# Designing a minibinder for a Pseudomonas CobE/GbiG C-terminal domain-containing protein

Target sequence: MPLPIPSLLIAGIGCRRGCSAEHLRALLERTLGEHGRSLAELDALASIDGKRDEPGLRQLATLLERPVHFLAPAVLHDYEPRLLSPSAVALRETGCSSVAEAAALALAERLGGGRADLLGAKRSDDRASIALARLLTERELP

Starting binder: MSEEELEEIKEELLELIEEMMEILEEKGDKISPRFFRYIIYEMNLARSLVENGDDAMENEIHALKDLIEIVKKK

The two are predicted to dock like this:
């Protein structure tokens, strides 16, 4: 039986000020690899409006030759019930319990016009968090 | 936002959609099928935002400008 074919794969990223593109790329590759995915399968990056001026995020997008979207906190807030790894620290710092998870879901659903799911809980270290979301196919919808 | 400002944003986004269509006609064979599909998703989102007058249009303008530059360099 064939597996569902992914139609969109989005990485959501939360990061501390000044996090380098090299750090983000390494964490992204690790996160993708844990789910059997490569950088070539990634369609876009997503984060929160407050990170629009982070040079590391923009440099990462340039390296990957993919866009990055910055989403309003109000958009991300609607995703709070669906987060796998909410964090009080993230909530205090950004107004969202997990920027990475919420941004990945929000962008995937906006682009696809349908439902997305997280591949798993965000992967975090001391500087950044990354989560992956994919758009569901019609056969996968409940 | 004033009615004039909203119309200017809609016009800019529509112009970017048209520019992307032209670039895909020129460069479509230079990009992977996966990336081509992604660009189609982006253009569909952009059209929907214009139709709805959605506040997200400014963010989409930035995303399309970035995409256009990526495809131009292929």
């Amino acid at each position: 039986m064939p597996l569902p074919i992914p139609s969109l794969l989005i990485a959501g990223i939360g990061c501390r000020r000044g996090c380098s593109a090299e750090h983000l790329r390494a964490l992204l590759e690790r996160t993708l690899g844990e789910h059997g995915r490569s950088l070539a399968e990634l369609d876009a990056l997503a984060s929160i409006d407050g990170k629009r001026d982070e040079p590391g995020l923009r440099q990462l997008a340039t390296l990957l030759e993919r866009p990055v979207h910055f989403l309003a906190p109000a958009v991300l807030h609607d995703y709070e019930p669906r987060l796998l790894s909410p964090s009080a620290v993230a909530l205090r710092e950004t107004g969202c319990s997990s920027v990475a998870e919420a941004a990945a879901l929000a962008l995937a659903e906006r682009l696809g016009g349908g439902r997305a799911d997280l591949l798993g809980a965000k992967r975090s270290d001391d500087r950044a968090s990354i989560a992956l979301a994919r758009l569901l196919t019609e056969r996968e919808l409940p | 936002m004033s009615e004039e400002e909203l119309e200017e944003i809609k016009e800019e986004l529509l112009e970017l959609i048209e520019e992307m269509m032209e670039i895909l006609e020129e460069k479509g064979d230079k990009i992977s099928p996966r990336f081509f599909r992604y660009i189609i998703y982006e253009m569909n989102l952009a059209r929907s935002l214009v139709e709805n007058g959605d506040d997200a249009m400014e963010n989409e303008i930035h995303a399309l400008k970035d995409l256009i530059e990526i495809v131009k360099k292929k």

Nothing here has been measured: all structures and effects on binding are computed predictions.

## The binder's second and third helices

Binder Y38, in helix 2, rests against target L8, D43, A44, P67 and L111. True or false: with Y38L, predicted binding weakens.

Result: False; it improves, and this variant becomes the current lead. Leucine keeps only target D43 and P67, so the bulky ring may have been an awkward fit.

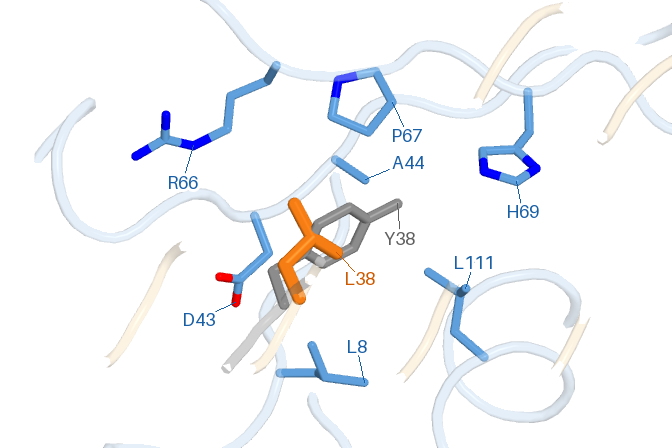
Y38L near target L8, D43, P67 and L111, with the old side chain gray, the new one orange and target residues blue. The close-ups each come from a single predicted structure, whose polar contacts are dashed; the discussion ignores those that don't recur across predictions.

Binder E60, in helix 3, grazes target H69. Should E60P be avoided?

Result: Yes, modelled binding drops. Proline makes no lasting target contact and, lacking a backbone NH, probably disturbs the helix.

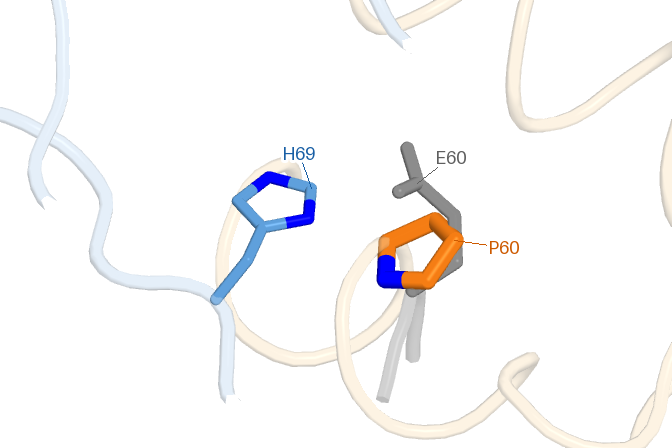
E60P beside target H69.

Binder L45, in helix 2, leans on target L111. Does L45Q reduce predicted affinity?

Result: Yes, it seems to fall sharply. Glutamine still reaches target L111, but a polar amide is likely a poor partner for that hydrophobic side chain.

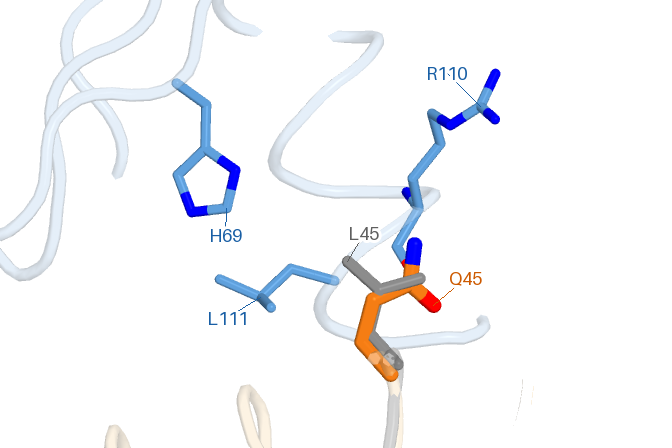
L45Q with target H69, R110 and L111.

## Around the edges of the interface

Binder Y41, in helix 2, contacts target L8, L111 and G112. True or false: with Y41R, the binder is expected to bind less well than the current lead.

Result: False; predicted binding improves, and Y41R is carried forward. Arginine keeps both leucine contacts and hydrogen-bonds to the backbone of target L111. Binder R34, R37 and L45 also gain contacts, so a flexible chain may let the helix settle better.

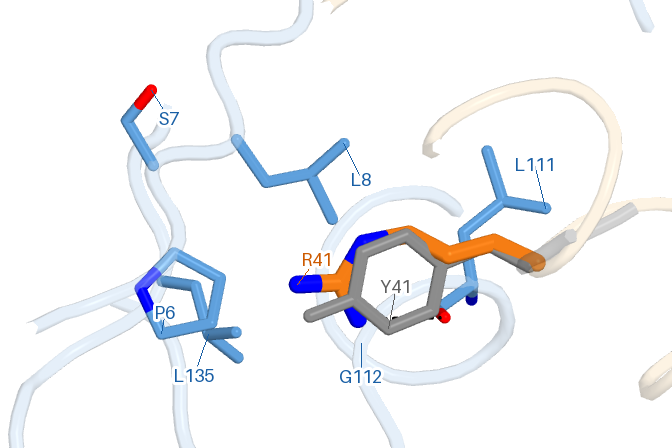
Y41R among target L8, L111 and G112.

Binder D66, in helix 3, only brushes target V68. Should D66Q be avoided?

Result: Not necessarily; it is predicted to be neutral, and D66 stays. Glutamine touches target P67 and hydrogen-bonds to the backbone of target V68, with no apparent benefit.

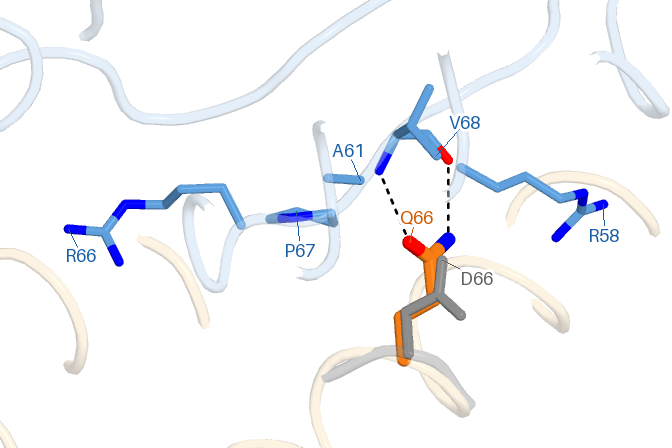
D66Q near target R58, P67 and V68.

Binder R37, in helix 2, touches target P6, while in helix 3 binder A56 and E60 just reach target R110 and H69, respectively. Does R37N+A56Q+E60M reduce modelled affinity?

Result: No, it seems to rise, and all three mutations join the current lead. Binder N37 has no stable target contact. Binder Q56 hydrogen-bonds to the backbone of target F70 and A72 and lies against target L71 and V75, while binder M60 settles on target H69. The helix 3 contacts could explain the gain, but this variant cannot separate the mutations.

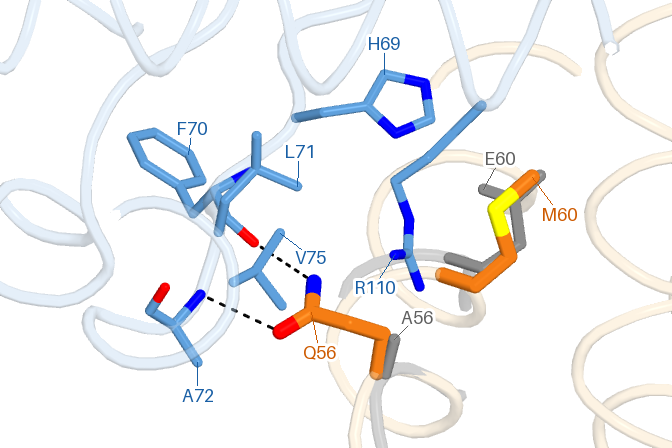
A56Q and E60M with target H69, F70, L71, A72 and V75.

Binder R41 now touches target L8 and L111 and hydrogen-bonds to the backbone of target G112. True or false: R41M weakens predicted binding.

Result: False; it is about as good, and R41 stays. Methionine loses the hydrogen bond, keeps both leucines and adds target P6. A long, flexible chain seems to matter more than charge.

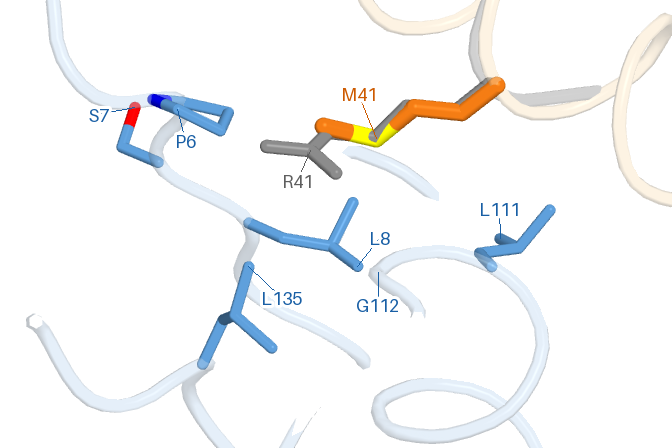
R41M near target P6, L8, L111 and G112.

## Along the face of binder helix 2

Binder R34 forms a salt bridge with target D43 and hydrogen bonds with target S7 and the E41 backbone. Binder F35 rests on target R66, and binder L45 on target R110 and L111. Should R34M+F35E+L45F be avoided?

Result: Yes, computed binding drops steeply. Binder M34 and E35 only skim target D43 and R66, respectively, while binder F45 keeps leucine's partners. Lost contacts or crowding by the ring could be responsible; no single mutation can be blamed.

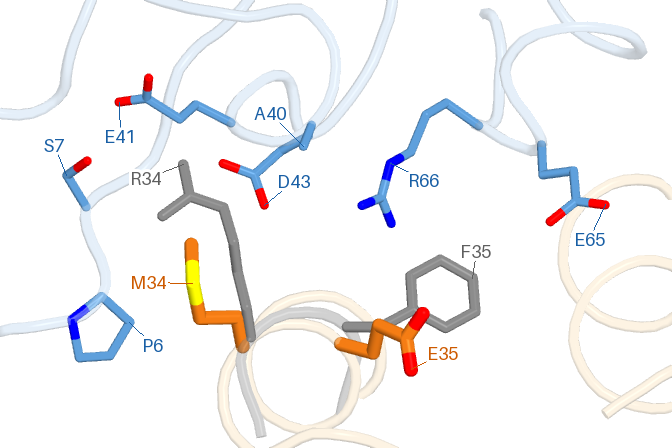
R34M and F35E with target S7, E41, D43 and R66.

Binder L38 sits against target D43 and P67. Does L38N reduce predicted affinity?

Result: No, it seems steady, and the current lead keeps leucine. Asparagine gives up target P67 but hydrogen-bonds to target D43, perhaps an even trade for a similarly sized residue.

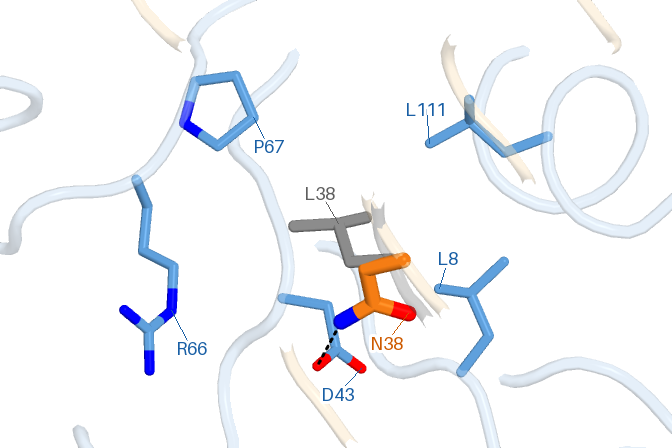
L38N beside target D43 and P67.

Binder E42 hydrogen-bonds to target H69 and touches target L111. True or false: with E42W, expected binding falls below that of the current lead.

Result: True, and by a wide margin. Tryptophan contacts target P67, H69, L107 and L111 but loses the hydrogen bond. Binder R34 shifts partners and binder L38 leaves target P67, suggesting that the large ring displaces the helix.

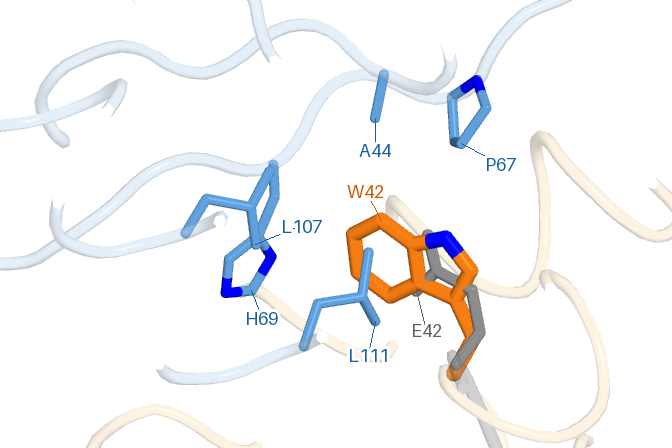
E42W among target P67, H69, L107 and L111.

Binder N37 has no persistent partner on the target. Should N37I be avoided?

Result: Not necessarily; modelled binding is about the same, and N37 stays. Isoleucine reaches target P6, but this peripheral contact appears to add little.

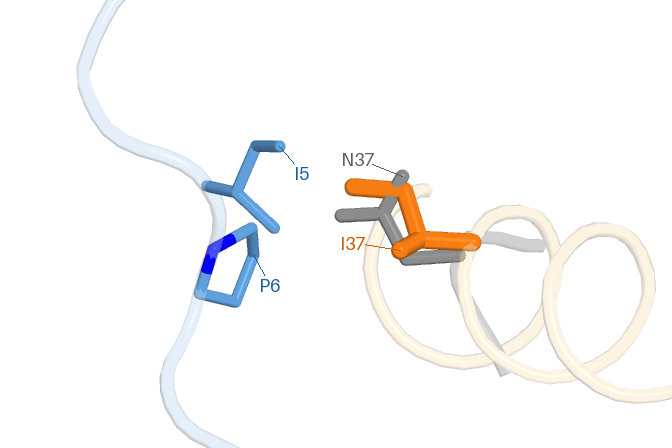
N37I near target I5 and P6.

In the current lead, binder F35 meets target R66, binder E42 meets target H69 and L111, and binder L45 meets target R110 and L111. Does F35D+E42W+L45F reduce computed affinity?

Result: Yes, it seems to plunge. Binder D35 loses touch with the target, and both new rings press on target H69, L107 and L111, probably crowding that patch. E42W was very costly alone, so the other mutations cannot be judged here.

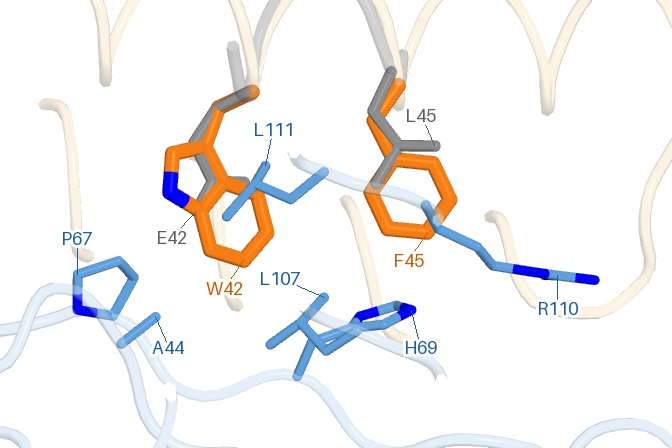
E42W and L45F with target H69, L107, R110 and L111.

Binder F35 lies against target R66. True or false: F35M leaves the binder with weaker predicted binding.

Result: False; it holds about level, and F35 stays. Methionine preserves the contact, so an aromatic ring seems unnecessary.

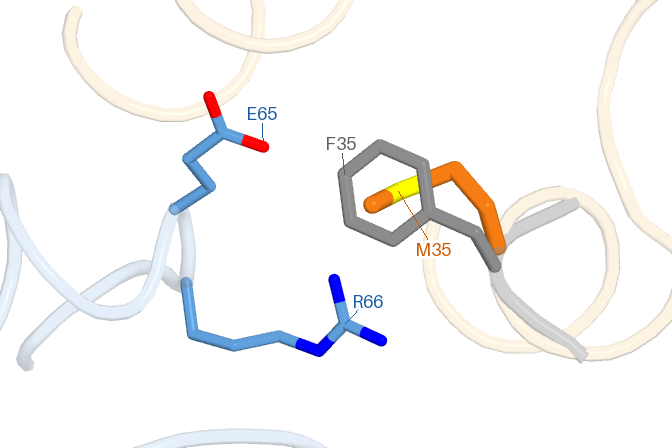
F35M beside target E65 and R66.

Binder R34 makes polar contacts with target S7, E41 and D43. Should R34A be avoided?

Result: Not necessarily; the prediction is neutral, though R34 is retained. Alanine loses all those contacts, perhaps cheaply because exposed polar bonds compete with water. Losing arginine is therefore an unlikely explanation for the drop with R34M+F35E+L45F.

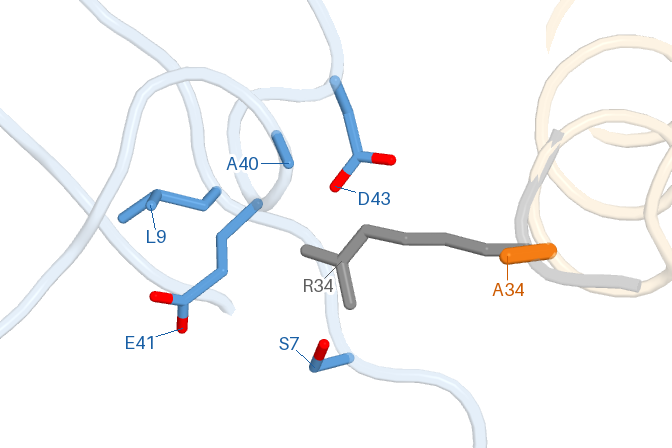
R34A with target S7, E41 and D43.

Binder L38 contacts target D43 and P67. Does L38R reduce modelled affinity?

Result: Yes, it seems to decrease greatly. Arginine gains a salt bridge with target D43 and a hydrogen bond to the backbone of target L42, but it sits close to the positive target R66. Repulsion and bulk probably outweigh the gains, consistent with compact leucine and asparagine faring best here.

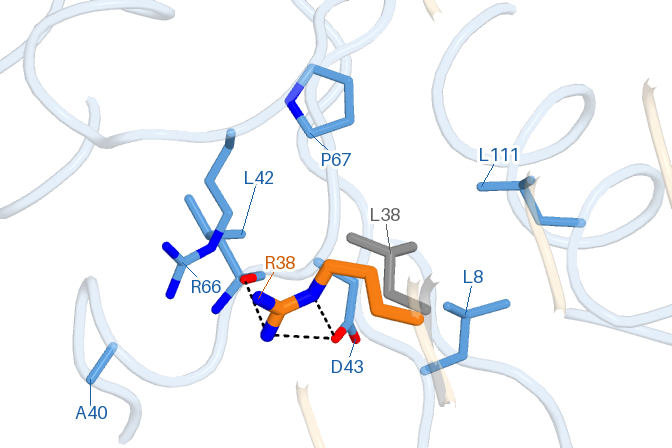
L38R near target L42, D43, R66 and P67.

## Binder helix 3 and the target strand around F70

Binder N59 hydrogen-bonds to target D49, R52 and the F70 backbone. Binder A63 touches target H69, and binder D66 now forms a salt bridge with target R58. True or false: N59T+A63H+D66Q is expected to bind less well than the current lead.

Result: True, far less well. Binder T59 keeps only target R52, and binder Q66 makes no steady contact. Binder H63 hydrogen-bonds to target H69 and the V68 backbone, yet binder Q56 loses its hold on target F70, L71 and A72. D66Q was neutral in an earlier design, so suspicion falls on the shorter threonine or bulkier histidine, though neither is isolated.

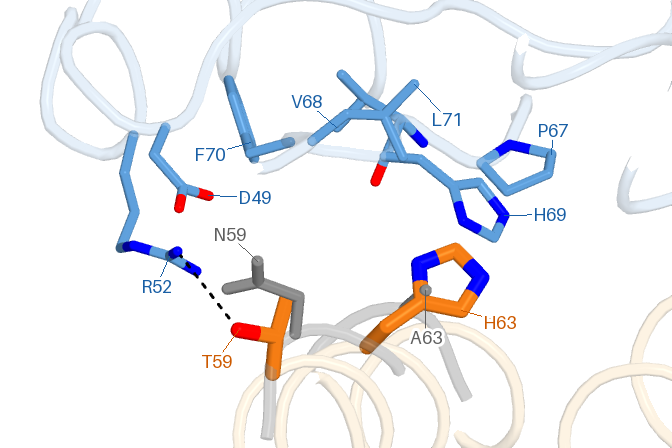
N59T and A63H with target D49, R52, V68, H69 and F70.

Binder Q56 hydrogen-bonds to the backbone of target F70 and A72 and touches target L71 and V75. Should Q56V be avoided?

Result: Yes, predicted binding drops. Valine only grazes target V75 and R110, and binder D66 loses its salt bridge. Glutamine's reach and amide likely matter, which supports a role for A56Q in the earlier gain.

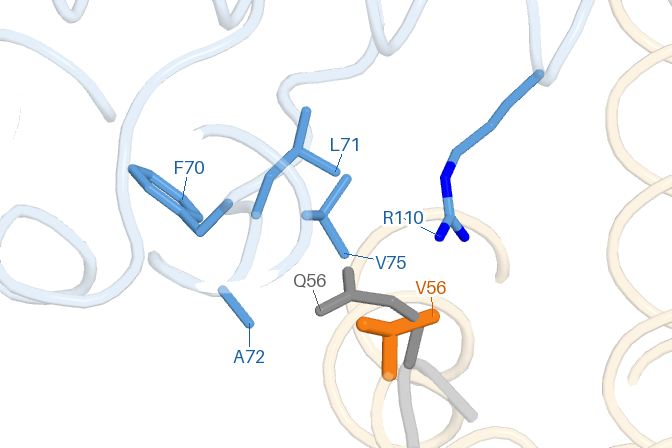
Q56V near target F70, L71, A72 and V75.

## The complete interface

The best design carries R37N+Y38L+Y41R+A56Q+E60M. It is predicted to bind far better than the starting binder, with a confidently modelled interface.

Final binder: MSEEELEEIKEELLELIEEMMEILEEKGDKISPRFFNLIIREMNLARSLVENGDDQMENMIHALKDLIEIVKKK

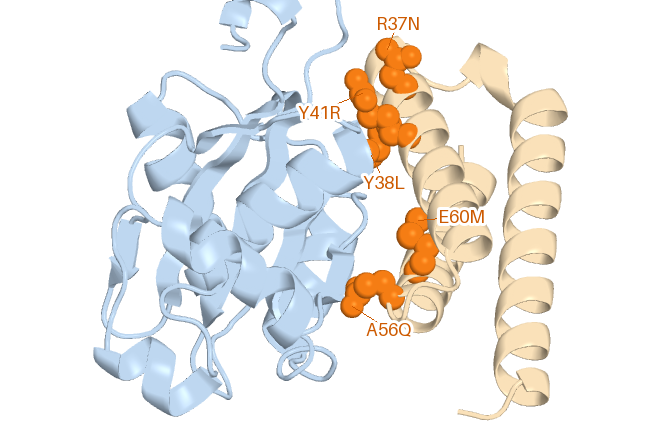
The whole final complex, with the target pale blue, the binder pale orange and side chains that differ from the start as orange spheres.

## What this target wants

On binder helix 2, the predictions favor a compact residue at 38, leucine or asparagine, beside target D43. They favor a long, flexible arginine or methionine at 41, against target L8 and L111. Glutamate at 42 bonds with target H69, and leucine at 45 covers target L111.

On binder helix 3, they favor glutamine at 56 to reach the backbone of target F70 and A72. Binder N59, with its hydrogen bonds, and M60 and A63, against target H69, also appear worth keeping, although the evidence comes from combined mutations. Binder positions 34, 35, 37 and 66 each tolerate at least one substitution.

The predictions argue against binder arginine or tyrosine at 38, tryptophan at 42, glutamine at 45, valine at 56 and proline at 60. Phenylalanine at 45 and acidic residues at 35 are suspect, but appear only in combinations. Extra contacts alone do not ensure better predicted binding; size and chemistry have to suit the site.